The target is the bacterial large ribosomal subunit protein uL23, which lies near the exit of the ribosome's polypeptide tunnel.

Target sequence: MKNDRRVLQLHLMTEKSNVLKEKNNSYVFKVAREANKLDVKKAVEKVFGVKVESVRTMIVPDKPKRQGRFEGRSTAWKKAVVKLKKGQQIGVFENV

Starting design, an 86-residue minibinder: DIDNASPEELLRERTRLTGLMVVGEARARGSEEMLRRLLRIMAKEFVKLRKEKGLSKRTALRIAREAFAEPELRGYYDEFIRLVNQ

The predicted pose of the binder on its target:
């Protein structure tokens, strides 16, 4: 079964991600753990029809459910911050 | 690999991810007016892309249902489809 969620899994909307969008034309995604920066760039360019300037990825650990207890975390996930080239915008937001 | 994505996969993924962005943006701003405006734009782009890829209306409606199966999107499916069918 071909999984249509291989690379881009979720778009993240937080107060911090809204600032990145408005000031830096950057969008934040949860991506597949095995995806590298090029995979993410290709996926965003294909899915949204835009040109990507850069991608940063980082592993975000899941926080422990109880404070001060370290018994291993349930799941770490990969975050991607995708900056679009100047003059590019995801189309639904072009006039917002 | 999105480079080998079928027209259906492309339409589904764009719809799913754009929907998450639209709902998230509207919720962050607390604006029903923005939500309705963005959904209308999204519906127009959905129809345009489906036509570009040669997908039938029936196939496109199935894809929209699949895309809106995301928990955060389920409550907006009926309005989206109403806008698509205008």
């Amino acid at each position: 079964m071909k999984n249509d969620r291989r690379v881009l899994q979720l778009h993240l909307m937080t107060e911090k991600s809204n600032v990145l969008k408005e000031k830096n034309n950057s969008y934040v995604f949860k991506v597949a753990r095995e995806a590298n920066k090029l995979d993410v760039k290709k996926a965003v360019e294909k899915v949204f029809g835009v040109k990507v300037e850069s991608v940063r990825t980082m592993i975000v650990p899941d926080k422990p459910k109880r404070q001060g207890r370290f018994e291993g975390r349930s799941t770490a996930w990969k975050k991607a911050v995708v900056k679009l080239k100047k003059g590019q915008q995801i189309g639904v937001f072009e006039n917002v | 690999d999105i480079d080998n994505a079928s027209p259906e996969e492309l339409l589904r993924e764009r719809t799913r991810l754009t929907g998450l962005m639209v709902v998230g943006e509207a919720r962050a701003r607390g604006s029903e007016e923005m939500l309705r405006r963005l959904l209308r734009i999204m519906a127009k782009e959905f129809v345009k892309l489906r036509k570009e890829k040669g997908l039938s209306k029936r196939t496109a409606l199935r894809i929209a249902r699949e895309a809106f199966a995301e928990p955060e999107l389920r409550g907006y499916y009926d309005e989206f489809i109403r806008l698509v069918n205008q």

The site is a largely hydrophobic patch formed by the target's Leu8, Leu10, Val47, Phe48, Val92 and Phe93, bordered by charged residues such as Lys21 and Glu22. The binder covers it mainly with helix 1, supported by helix 2. All structures and binding effects described here come from computational prediction, not from experiment. Each step makes substitutions in the running best, initially the starting design.

## Step 1: Leu38 to Tyr

With Leu38 changed to Tyr in helix 2, the variant matches the running best in predicted binding. Leucine rests against target Phe93, and the larger ring also reaches target Val92. The added contact brings no evident advantage, and Leu38 stays.

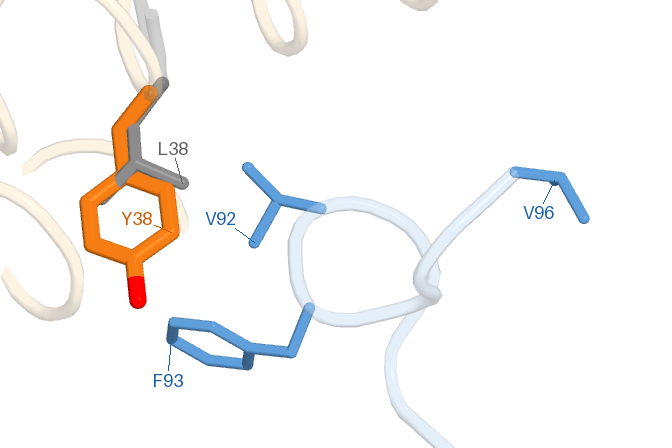
Leu38 to Tyr beside target Val92, Phe93 and Val96, with the old side chain gray, the new one orange and target residues blue. Each close-up shows one of several predicted models, with close polar atoms joined by dashes; only those that persist from model to model count as bonds in the text.

## Step 2: Arg16 to Glu, Glu25 to Trp

Of the running best and the variant with Arg16 to Glu and Glu25 to Trp, the running best is predicted to bind far better. The variant cannot be placed reliably on the target. Both positions lie in helix 1, where Arg16 hydrogen-bonds to the backbone of target Leu8 and Gln9, and Glu25 forms a salt bridge with target Lys21 and touches Phe93. This step cannot separate the two effects.

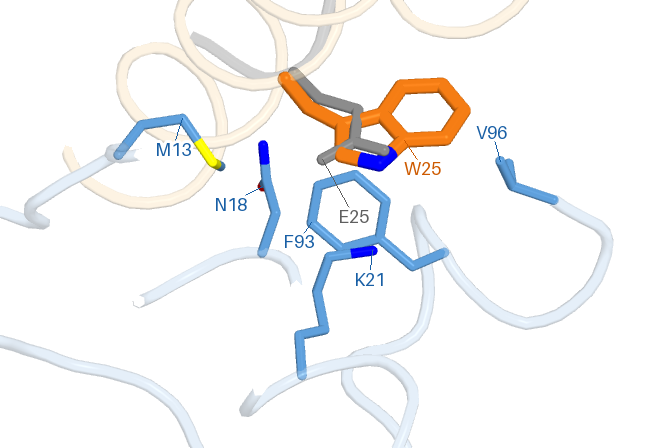
Glu25 to Trp near target Met13, Lys21 and Phe93, with the variant overlaid on the earlier pose.

## Step 3: Arg16 to Gln

For Arg16 to Gln alone, predicted binding is far lower, and the binding mode is again uncertain. Glutamine can donate hydrogen bonds, but it is shorter and uncharged, and probably cannot engage the target backbone as the guanidinium group does. Losing Arg16 could therefore be enough to explain step 2.

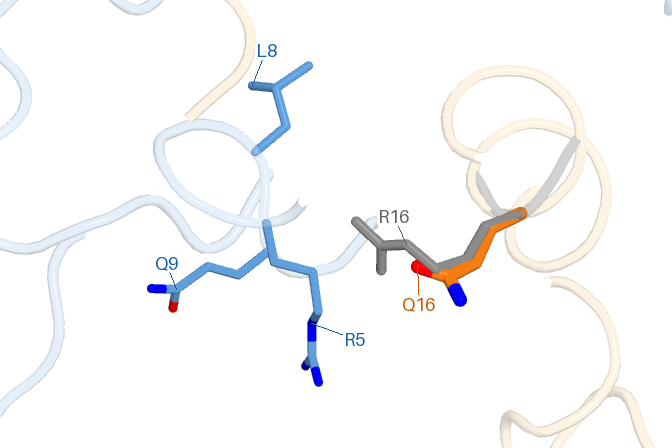
Arg16 to Gln near target Arg5, Leu8 and Gln9, with the variant overlaid on the earlier pose.

## Step 4: Arg14 to Leu, Arg16 to Lys

Against the running best, the variant with Arg14 to Leu and Arg16 to Lys loses heavily on predicted affinity. No dependable complex emerges. Arg14, in helix 1, lies against target Val47 and Phe48 and hydrogen-bonds to the Val47 backbone, a bond that a leucine side chain cannot make. Lysine keeps the charge at position 16 but lacks arginine's broad array of donors. Either change could be responsible.

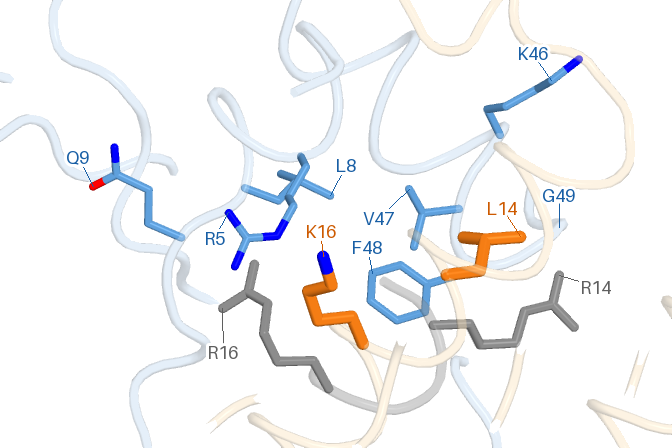
Arg14 to Leu and Arg16 to Lys with target Leu8, Gln9, Val47 and Phe48.

## Step 5: Met42 to Ile

With Met42 changed to Ile in helix 2, the binder is predicted to hold the target less firmly. Methionine only grazes target Val92, whereas isoleucine makes fuller contact. Binder Val22 loses its own contact with Val92, however, and other contacts are both gained and lost. These exchanges do not clearly explain the decline.

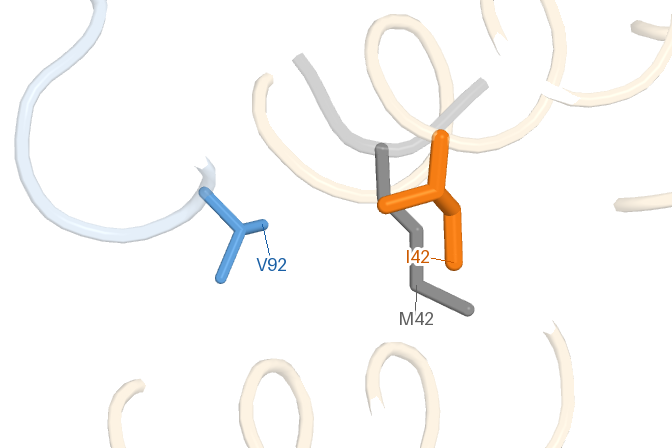
Met42 to Ile beside target Val92.

## Step 6: Met21 to Val, Leu38 to Met

The variant with Met21 to Val and Leu38 to Met underperforms the running best by a wide margin in predicted binding. Met21 extends from helix 1 to target His11, Phe29, Phe48, Ile90 and Phe93, but valine reaches only His11 and Phe93. Met38 trades target Phe93 for Val96. The binder shifts, losing contact with target Leu10 and the Arg16 bond to target Gln9. An underfilled pocket is a plausible cause, although the valine is not tested alone.

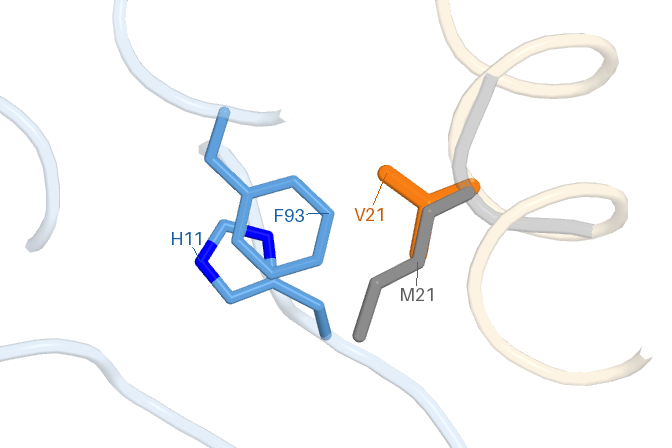
Met21 to Val beside target His11 and Phe93, with the old binder overlaid on the new pose.

## Step 7: Gly24 to Ser, Glu25 to Asp

Between the running best and the variant with Gly24 to Ser and Glu25 to Asp, neither is the better predicted binder. In helix 1, glycine hardly reaches target Met13, while serine touches it and hydrogen-bonds to its backbone. Asp25 keeps the contacts with target Lys21 and Phe93 and adds Met13. This edge of the site seems to tolerate the small polar pair, which is not carried forward.

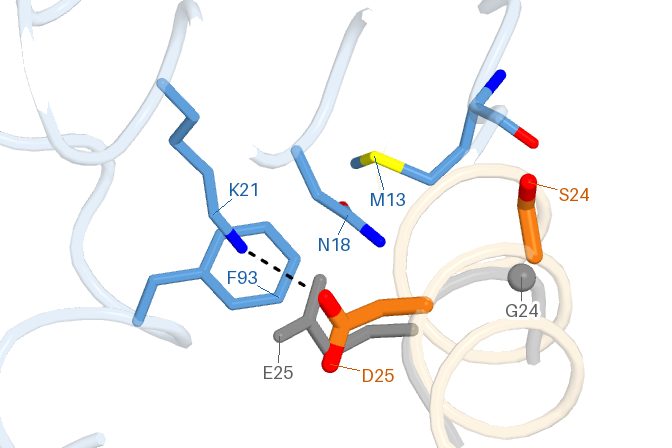
Gly24 to Ser and Glu25 to Asp near target Met13, Lys21 and Phe93.

## Step 8: Thr18 to Arg

For Thr18 to Arg in helix 1, predicted binding is lower. Arginine keeps threonine's contact with target Val92 and adds a hydrogen bond to the Gly91 backbone. The binder moves, however, separating its Leu17 from target Leu10 and its Met21 from target Phe93. Accommodating the long side chain appears to cost more than the bond returns.

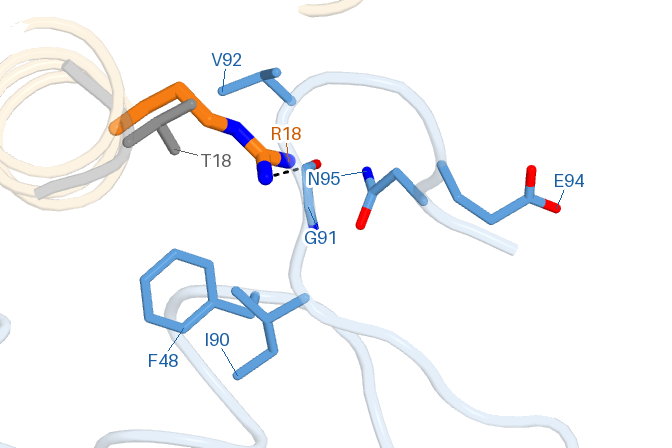
Thr18 to Arg near target Phe48, Gly91 and Val92.

## Step 9: Arg12 to Lys

Against the running best, the Arg12 to Lys variant ties on predicted affinity. Neither side chain makes a persistent target contact from this helix 1 position, which probably explains why the conservative exchange matters little. Arg12 stays.

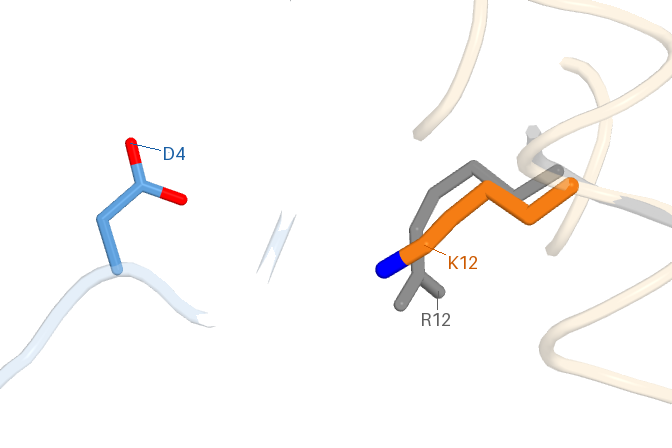
Arg12 to Lys with target Asp4.

## Step 10: Glu13 to Leu, Leu38 to Arg

With Glu13 changed to Leu and Leu38 to Arg, the binder is expected to grip the target less firmly. Glu13, in helix 1, has only marginal contacts, while leucine settles against target Val47. Arg38 gives up target Phe93 for hydrogen bonds to Asn95 and the Glu94 backbone, and brings its positive charge near target Lys21. Binder Arg16 also loses both of its bonds to the target backbone. That loss and the repulsion may each contribute, but neither substitution is isolated.

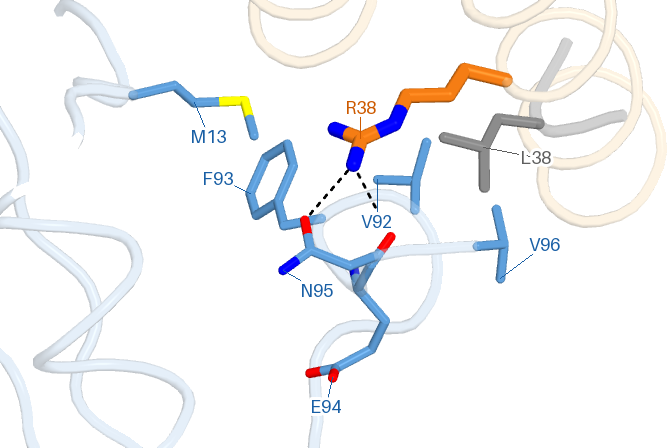
Leu38 to Arg near target Phe93, Glu94 and Asn95.

## Step 11: Met21 to Ile

The Met21 to Ile variant outperforms the running best in predicted binding. Isoleucine keeps target His11, Phe48 and Phe93, gives up Phe29 and Ile90, and gains Tyr27. Its branched, less flexible side chain may fit this aromatic pocket better than methionine, while supplying bulk that valine lacks. The variant becomes the running best.

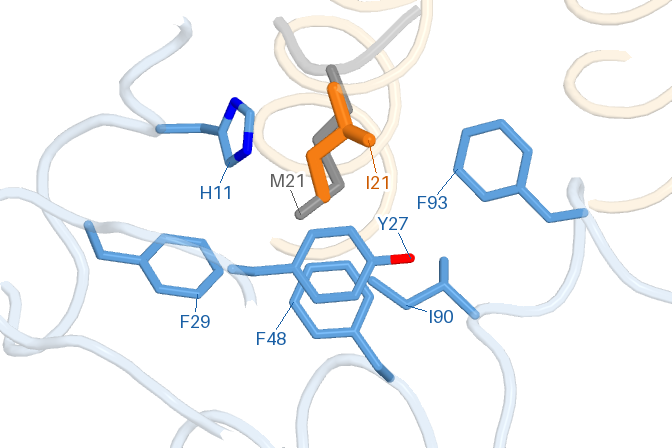
Met21 to Ile among target His11, Tyr27, Phe29, Phe48, Ile90 and Phe93.

## Step 12: Glu13 to Gln

Of the running best and the Glu13 to Gln variant, the running best is by far the stronger predicted binder. The variant finds no well-defined position on the target. In the Ile21 design, Glu13 forms a salt bridge with target Arg6. Glutamine is similar in size but neutral, so the charge appears to matter here. Leucine also removed that charge in step 10, although in a design without this bridge.

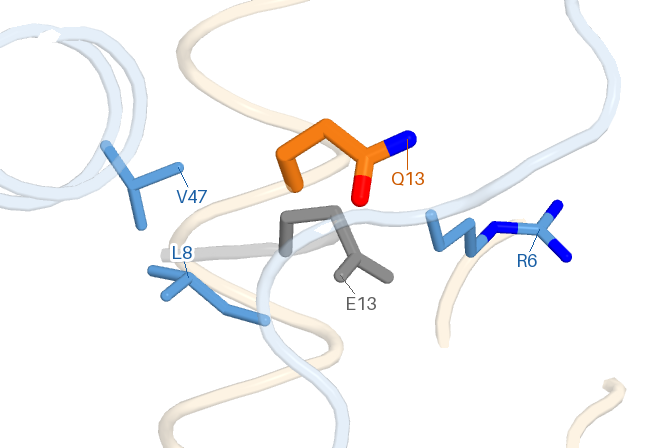
Glu13 to Gln near target Arg6, Leu8 and Val47.

## Step 13: Thr18 to Asp, Glu25 to Lys

For Thr18 to Asp with Glu25 to Lys, predicted binding is lower. Aspartate loses threonine's contact with target Val92 and only brushes Phe48. Lys25 leaves target Lys21 and Phe93 for Met13, and the salt bridge between binder Arg29 and target Glu22 disappears. A charge beside the hydrophobic patch and a lysine near target Lys21 are both plausible liabilities.

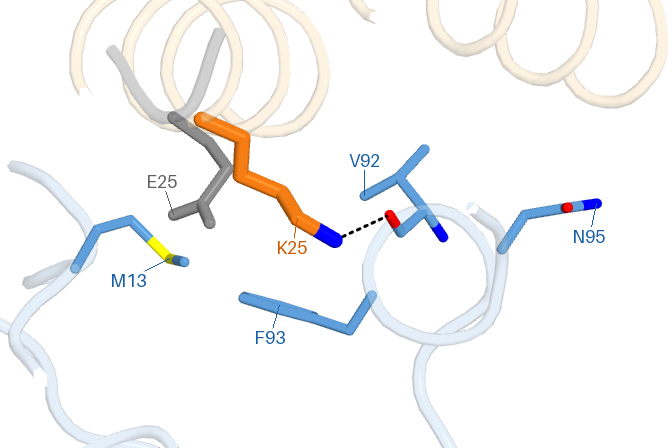
Glu25 to Lys near target Met13 and Phe93, with the old binder overlaid on the new pose.

## Step 14: Glu25 to Trp, Glu45 to Leu

Against the running best, the variant with Glu25 to Trp and Glu45 to Leu wins on predicted affinity. Glu25 touches target Lys21 and Phe93 but sits near the like-charged Glu22. Tryptophan lies against all three and hydrogen-bonds to Glu22, replacing a likely repulsion. In helix 2, Glu45 has no lasting target contact, whereas leucine covers target Gly91 and Val92.

Both substitutions are carried forward, and their separate contributions are unknown. The result supports the inference that losing Arg16 drove the decline in step 2, which also included Trp25.

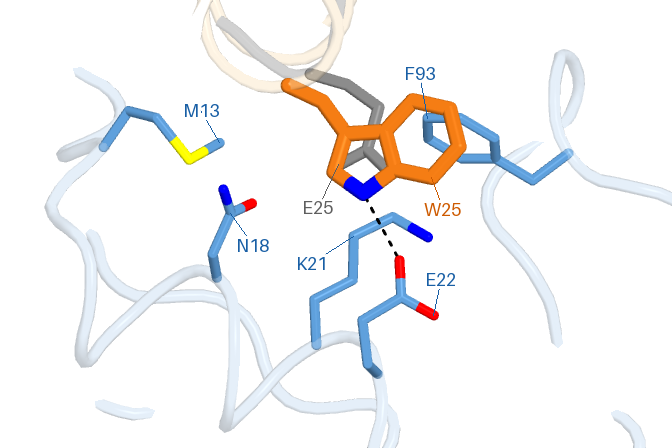
Glu25 to Trp near target Lys21, Glu22 and Phe93.

## Step 15: Ile21 to Val, Trp25 to Lys

With Ile21 changed to Val and Trp25 to Lys, the binder is predicted to hold the target far less firmly. Its placement is too uncertain to assign new contacts. Valine reduces the bulk in the target's aromatic pocket, and lysine replaces the indole ring with a positive charge near target Lys21. Each appeared in an earlier weaker variant, but never alone.

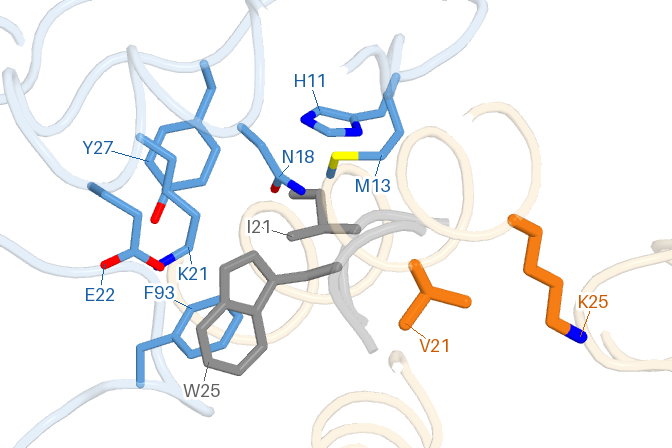
Ile21 to Val and Trp25 to Lys near target His11, Lys21, Glu22, Tyr27 and Phe93, with the variant overlaid on the earlier pose.

## Step 16: Leu17 to Phe

The Leu17 to Phe variant falls far below the running best in predicted binding. Leucine, in helix 1, fits among target Leu8, Leu10 and Phe48, whereas phenylalanine touches only Leu8 and Val47. Binder Asp3 and Glu13 lose their salt bridges to target Lys42 and Arg6, and binder Arg16 loses its bond to target Leu8. The ring is probably too bulky for this space.

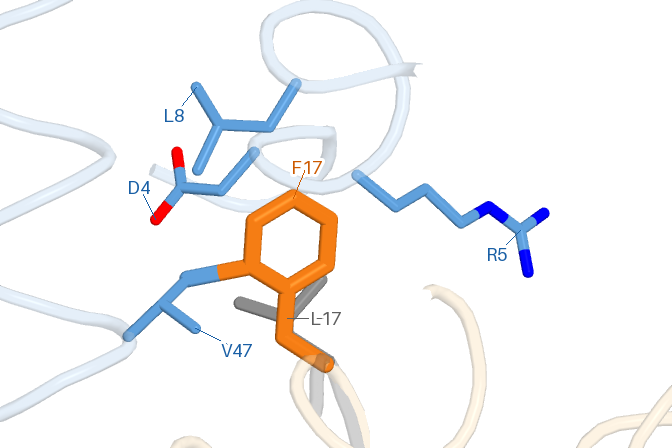
Leu17 to Phe near target Leu8 and Val47, with the old binder overlaid on the new pose.

## Final design and what the target favors

The best design overall is that of step 14, which carries Met21 to Ile, Glu25 to Trp and Glu45 to Leu. It is predicted to bind far better than the starting design, with a confidently modelled interface.

Final sequence: DIDNASPEELLRERTRLTGLIVVGWARARGSEEMLRRLLRIMAKLFVKLRKEKGLSKRTALRIAREAFAEPELRGYYDEFIRLVNQ

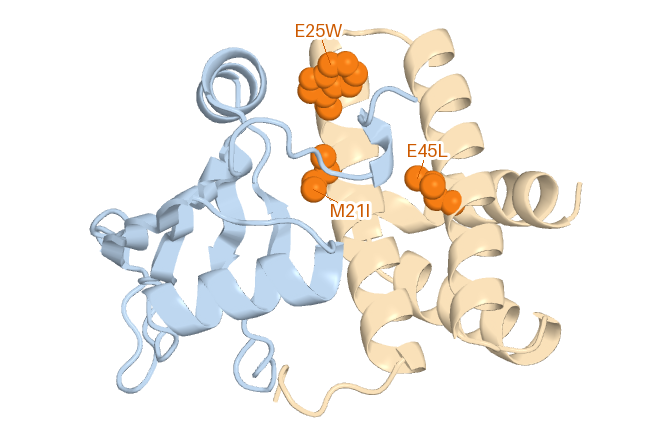
The whole final complex, with the target pale blue, the binder pale orange and the side chains that differ from the start as orange spheres.

The predictions favor well-fitted aliphatic side chains at the center of helix 1: Leu17 against target Leu8, Leu10 and Phe48, and Ile21 in the target's aromatic pocket. They favor Arg16 for bonding to the target backbone and Glu13 for pairing with target Arg6. Binder Arg14 also bonds to the target backbone, although its importance is not tested alone. Trp25 beside target Lys21, Glu22 and Phe93 and Leu45 over target Gly91 and Val92 are favored as a pair.

The predictions argue against replacing binder Arg16, neutralizing Glu13, enlarging Leu17 to Phe, or placing Arg at 18 or Ile at 42. On evidence from paired substitutions only, they also disfavor Asp at 18, Val at 21, and a positive charge at 25 or 38. Additional contacts do not by themselves improve predicted binding, particularly when they disturb the hydrophobic core or the backbone hydrogen bonds beside it.